User: The target is the HSR domain of mouse Sp100-rs: GSPRMSTEQENTEMHLIECMLKHFKIQKVAISNAIRSTFPFLESLRDREFITGKMYEDLLDSCRSLVPVDKVIYRALEELEKKFDMTVLCKLFNEVNMEKYPDLNLLRRSFECGAK

The starting binder is a nanobody, numbered sequentially along its chain: QVQLVESGGGLVQAGGSLRLSCAASGSIESINAMGWYRQAPGKQRELVAAIRKDGRTLYGDFVKGRFTISRGNAKNTVYLQMNSLSVEDTAVYYCAAVLDSEDDDPTHYWGQGTQVTVSS

Folding the sequences together gives this model.
């Protein structure tokens, strides 16, 4: 048969994804507090198709109406939750985001520890 | 490039009223919305009220009809009428503004804050 992935590797990845999704759901408020400006976070989500162009424009319009930035970010994180896989964490904690939003450092570590 | 100056804060007894004022200067023609946030000790800054240049308003859930935001002169002055104040309304109140920009990074501008203290 095809040697794409063993059953053991599939079960381990599924368990890890489930654990990370659970932790992501719990941490959405904390993540939204760490992402204190919309750029480049929302643009990266639009460009990767985690949010539609219309949703992107609606979120920016909310910010331009003085809706709190953390609430705008939280709404975007709800969409990320719906499309959650292991690449989501890599995209969230990429180097651009880590430089722009340094408070994400503690949160990234919690995902590394929370997998246990 | 917007500067915001608040006034009207102070001490008031529970059940009383205050009116806050905020004047903007600088690039005021570009303002898309002005409004008020507040921050109590140990809490995060939260939206109280906002008014867009087109007149649409937004209020925080805790306001429950007690506060009213209004615009004074064309685009550069806003007021917050606060009625039925309680001790839970004690906070530093910050004027806020955001510009109408084609820029994809809408920055909120802040005043220095004015203290509102509600005594029981």
């Amino acid at each position: 048969g095809s040697p794409r992935m063993s059953t053991e590797q599939e079960n381990t990845e599924m368990h890890l994804i489930e654990c990370m999704l659970k932790h992501f759901k719990i941490q959405k408020v904390a993540i939204s507090n760490a992402i204190r400006s919309t750029f480049p976070f929302l643009e990266s989500l639009r460009d990767r198709e985690f949010i539609t162009g219309k949703m992107y424009e609606d979120l920016l319009d909310s910010c331009r109406s003085l809706v709190p930035v953390d609430k705008v970010i939280y709404r975007a994180l709800e969409e990320l939750e719906k499309k959650f896989d292991m690449t989501v964490l890599c995209k969230l904690f990429n180097e651009v985001n880590m430089e722009k939003y340094p408070d994400l450092n503690l949160l990234r570590r919690s995902f590394e520890c929370g997998a246990k | 490039q917007v500067q915001l100056v608040e006034s009207g804060g102070g001490l008031v007894q529970a059940g009383g009223s205050l009116r806050l004022s905020c004047a903007a200067s600088g690039s005021i023609e570009s303002i898309n919305a002005m409004g008020w946030y507040r921050q109590a000790p140990g809490k995060q800054r939260e939206l109280v009220a906002a008014i867009r240049k087109d007149g649409r308003t937004l209020y925080g859930d805790f306001v429950k009809g007690r506060f009213t935001i209004s615009r004074g002169n064309a685009k550069n002055t806003v007021y917050l009428q606060m009625n039925s104040l309680s001790v839970e309304d004690t906070a530093v109140y910050y004027c806020a503004a955001v510009l109408d920009s084609e820029d994809d990074d809408p920055t909120h501008y802040w005043g220095q804050g004015t203290q509102v203290t509600v005594s029981s």

Where does it sit?

Reply: Over target residues L60 to P68 and a loop around F39. Binder A33, A50, A96 and V98 surround target L66. Every structure and effect here is computed by a prediction model, not measured.

User: Binder L58 grazes target S65 and V67, V98 contacts target R64 and L66, D104 lies near target E43, and P106 rests on target L60, C63 and R64. What are L58W, V98F, D104H and P106E together likely to do to binding?

Reply: Likely diminish it greatly. No reliable pose emerges. Crowding at 98 or charge at 106 could be responsible, but neither is isolated.

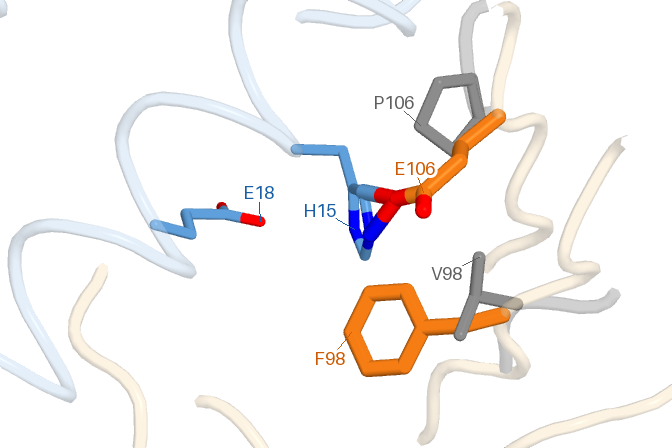
P106E and V98F with target H15 and E18, the old binder overlaid on the new pose (old side chains gray, new orange, target blue). These views use one predicted model apiece and draw its polar contacts as dashes; some don't hold up in repeat predictions, and the text doesn't count them.

User: Binder E102 and D103 both brush target R64. How does binding shift, if at all, with E102P, D103N, D104G and P106V?

Reply: It shifts downward in the prediction. V106's backbone hydrogen-bonds to target T38, but binder N32, A33 and L47 lose contacts with target R64, S65 and P68, respectively. The altered CDR3 loop may unsettle the remaining interface.

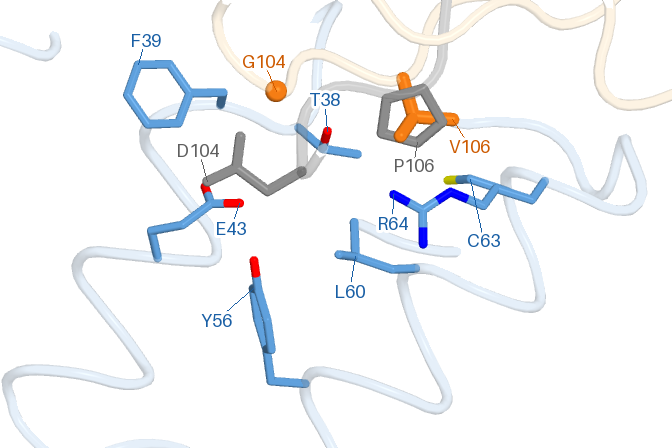
P106V and D104G with target T38, F39, L60, C63 and R64.

User: Binder D54 has no consistent contact, while D104 faces a like charge in target E43. Might the D54S, D104G design bind more poorly?

Reply: No; it is predicted to bind better, and becomes the incumbent, the best design so far and the base for further replacements. G104's backbone hydrogen-bonds to target R64, and binder Y37 and L47 settle against target L66. Relief of charge repulsion is plausible, though D54S may contribute.

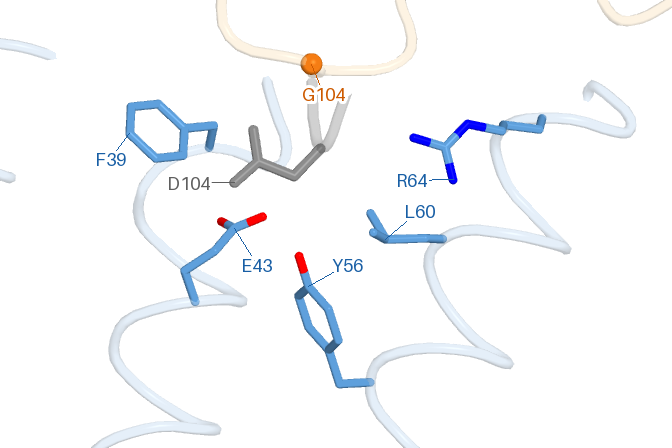
D104G with target F39, E43 and R64.

User: Binder A50 touches target L66, and D100 now forms a salt bridge with target R64. With A50F and D100Q, is binding tightened or loosened?

Reply: Greatly loosened, by the look of the prediction, with no convincing placement. Phenylalanine may be too large beside target L66, though this design cannot separate the replacements.

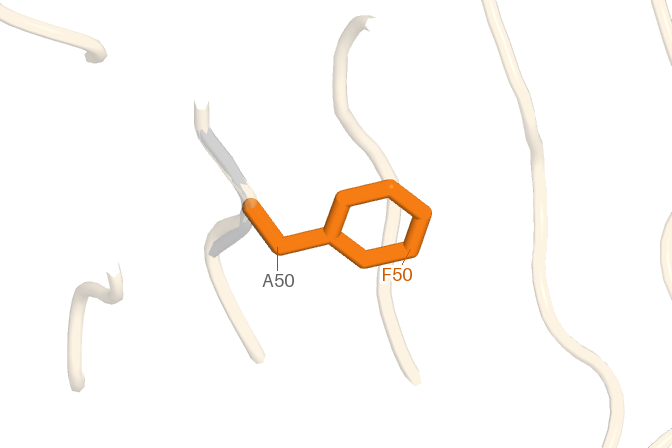
A50F, with the old binder overlaid on the new pose.

User: Binder D103 skims target F39, and G104 has that backbone bond to target R64. What are A50L, D100Q, D103L and G104Y likely to do?

Reply: Sharply diminish predicted binding, leaving the pose uncertain. Bulk at 50 is again a suspect, as is losing glycine's flexibility at 104.

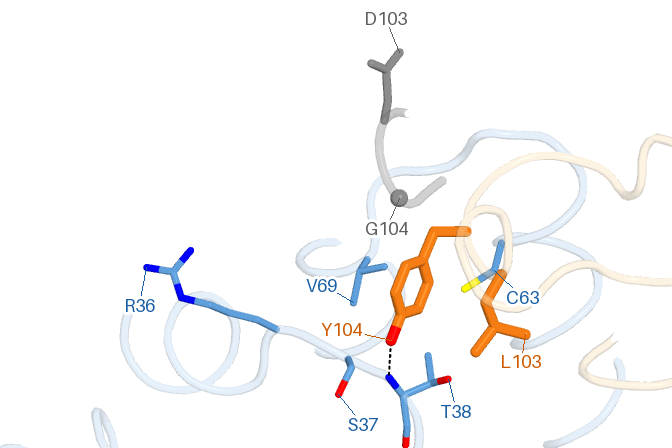
G104Y and D103L with target R36, S37 and T38, the old binder overlaid on the new pose.

User: Binder A33, A50 and A96 all meet target L66, while P106 still lies against target L60, C63 and R64. Can you tell me how binding shifts with A33V, A50T, A96W and P106I?

Reply: Far downward, as modelled, with no dependable complex. The alanines probably leave a hollow for the target's leucine, which larger side chains would fill.

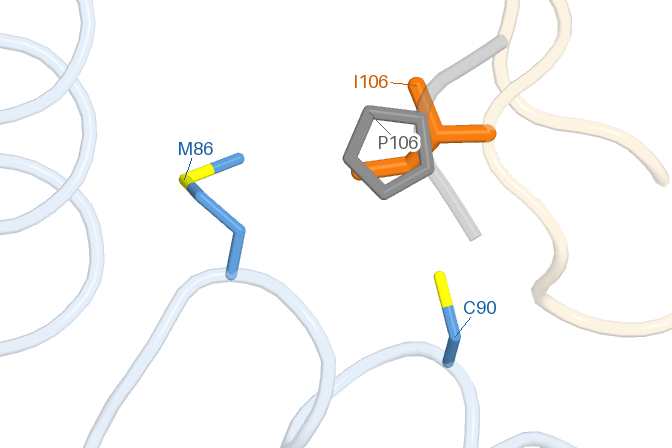
P106I with target M86 and C90, the old binder overlaid on the new pose.

User: Binder D105 hydrogen-bonds to target T38 and F39. Might D105R, combined with A33E, A50L and P106R, be expected to bind more poorly?

Reply: Yes, much poorer binding is expected, and the nanobody finds no clear seat. Arginine cannot accept hydrogen bonds as aspartate does, and the other replacements put bulk or charge at close contacts, so several causes are possible.

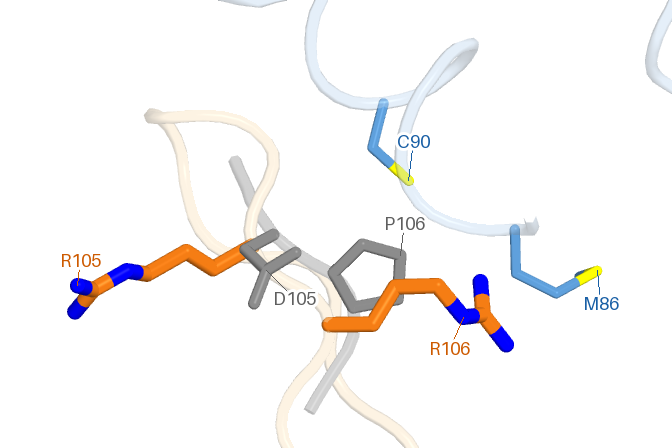
P106R and D105R with target M86 and C90, the old binder overlaid on the new pose.

User: In CDR1, binder N32 leans on target R64. Does N32Q tighten or loosen binding?

Reply: It is predicted to tighten it, so N32Q joins the incumbent. Glutamine keeps that contact, while binder D103 gains a salt bridge with target K100 and G104 loses its bond to target R64. The longer side chain may let the neighboring CDR3 settle differently.

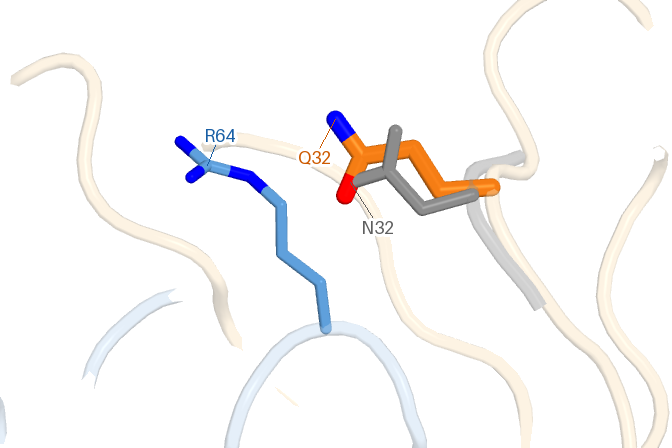
N32Q with target R64.

User: Binder A97, in CDR3, hardly reaches target L66. What's A97R likely to do to binding?

Reply: Likely nothing, so the incumbent stays. Arginine makes equally little contact, perhaps because it points away. Binder Q32 gains a hydrogen bond to target R64, while D105 loses one to target T38's backbone.

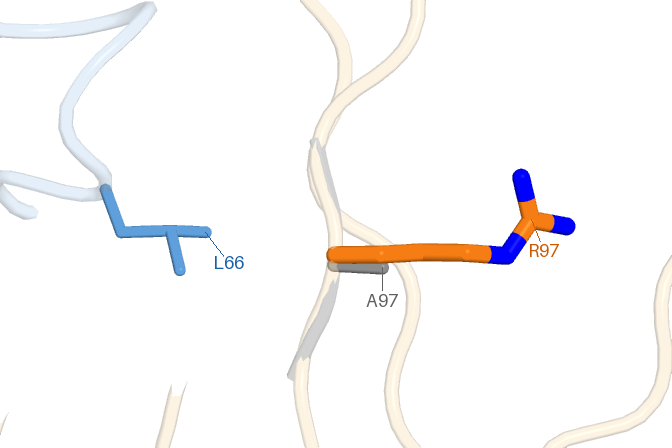
A97R with target L66.

User: Binder Q32 rests against target R64. How does binding shift, if at all, with Q32P?

Reply: Predicted binding doesn't appreciably shift, and Q32 stays. Proline has no lasting target contact, and binder Y37 and R52 lose some packing. G104 regains its bond to target R64, which may compensate.

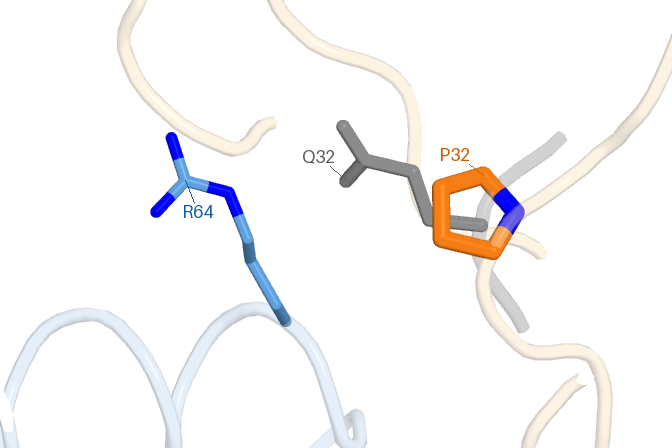
Q32P with target R64.

User: Binder L58 grazes target S65 and V67, V98 contacts target R64 and L66, D100 pairs with target R64, and P106 covers target L60, C63 and R64. Might a design with L58T, V98A, D100Q and P106V bind more poorly?

Reply: No; far better binding is expected, and all four enter the incumbent. T58 has no regular contact, A98 keeps valine's partners, and Q100 lies against target R64. V106 retains proline's packing and adds backbone hydrogen bonds with target T38, while binder D105 gains a hydrogen bond to target S37 and a salt bridge with target K100.

Unlike proline, valine has a backbone NH to donate, which may help fasten CDR3 to the target loop. But P106V also appeared in an earlier design that fared worse, so it cannot take sole credit.

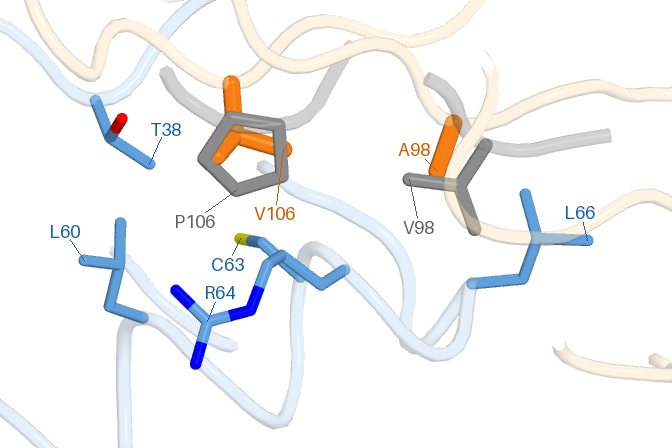
P106V and V98A with target T38, L60, C63, R64 and L66.

User: Binder Q32 and Q100 touch target R64, and R56 brushes target D61 and S65. Binder H108 hydrogen-bonds to target C63's backbone and contacts target L66, P68 and V69. With Q32N, R56K, Q100E and H108Y, is binding tightened or loosened?

Reply: Severely loosened, the prediction suggests, with no trustworthy pose. Tyrosine may be too long to reproduce histidine's fit, though this design alone cannot establish that.

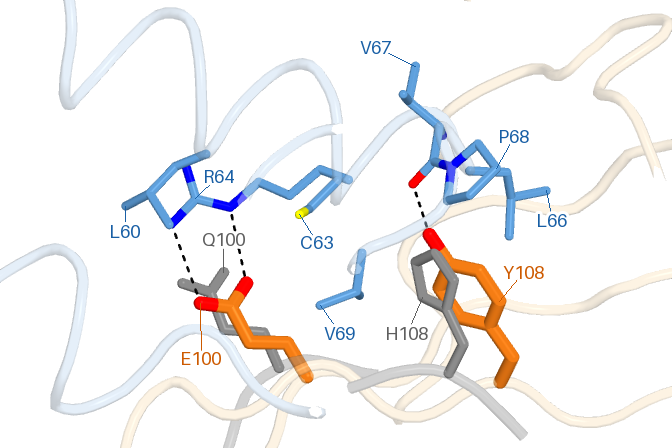
H108Y and Q100E with target C63, R64, L66 and P68.

User: Binder D103 only skims target F39. What are Q32N, R56K and Q100E likely to do alongside D103N, with H108 retained?

Reply: Likely nothing to binding; the incumbent stands. N32 touches target R64, E100 forms a salt bridge with it, N103 meets target F39, and K56 has no stable partner. Tolerance of the shared replacements points to H108Y as the probable cause of the previous drop.

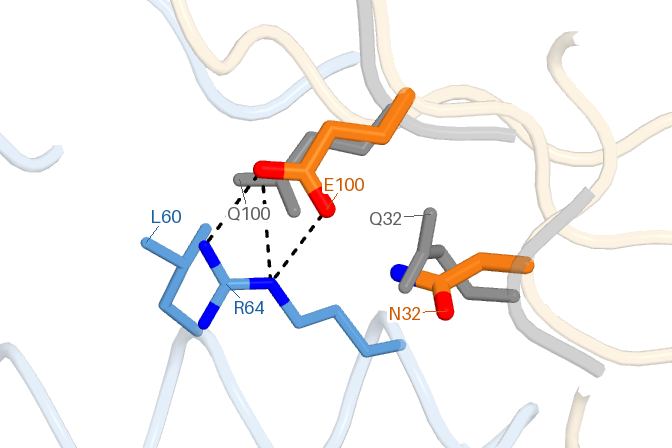
Q100E and Q32N with target L60 and R64.

User: With binder Q100 against target R64 and D103 near target F39, how does binding shift with just Q100E and D103S?

Reply: As computed, it hardly shifts, so neither is kept. E100 again pairs with target R64, and S103 contacts target F39. The salt bridge may only repay the cost of taking its charges out of water.

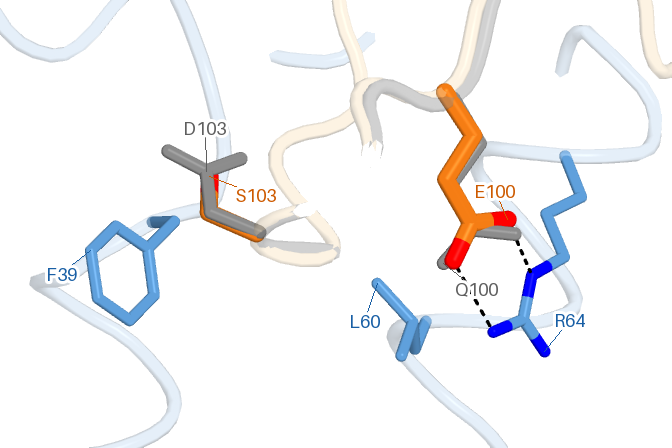
Q100E and D103S with target F39, L60 and R64.

User: Binder D105 hydrogen-bonds to target S37 and the backbone of target T38 and F39, rests against that phenylalanine, and pairs with target K100. Might D105W bind more poorly?

Reply: Yes, far poorer binding is expected. Tryptophan keeps only the packing against target F39, and binder V106 loses its bonds to target T38. A compact carboxylate apparently anchors this stretch in a way an aromatic ring cannot.

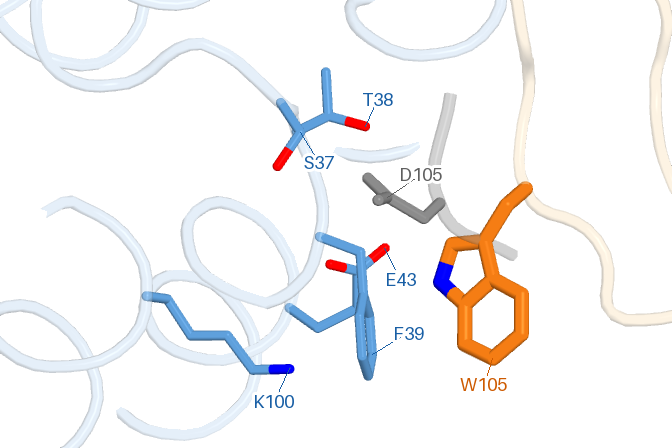
D105W with target S37, T38, F39 and K100.

User: Which design is best overall?

Reply: The incumbent, carrying N32Q, D54S, L58T, V98A, D100Q, D104G and P106V: QVQLVESGGGLVQAGGSLRLSCAASGSIESIQAMGWYRQAPGKQRELVAAIRKSGRTTYGDFVKGRFTISRGNAKNTVYLQMNSLSVEDTAVYYCAAALQSEDGDVTHYWGQGTQVTVSS

Its interface is confidently modelled, and it is predicted to bind far better than the starting nanobody.

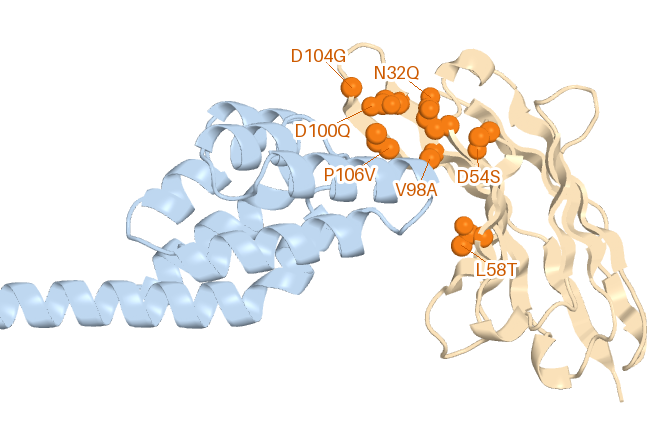
The final complex, target pale blue and binder pale orange, with side chains that differ from the start as orange spheres.

User: What does this target want from a binder?

Reply: The predictions favor small side chains at binder 33, 50, 96 and 98 around target L66, with histidine at 108 alongside. Binder Y37 bonds to that leucine's backbone and R52 pairs with target D61, though neither is varied here. Facing the target's S37 to F39 loop, they favor aspartate at binder 105 and, in combination with other replacements, glycine at 104 and valine at 106. Beside target R64, glutamine suits binder 32 and 100, but is essential at neither, and an extra salt bridge brings no evident gain.

They disfavor tryptophan at binder 105, probably tyrosine at 108 and, judging only from combined replacements, added bulk around target L66.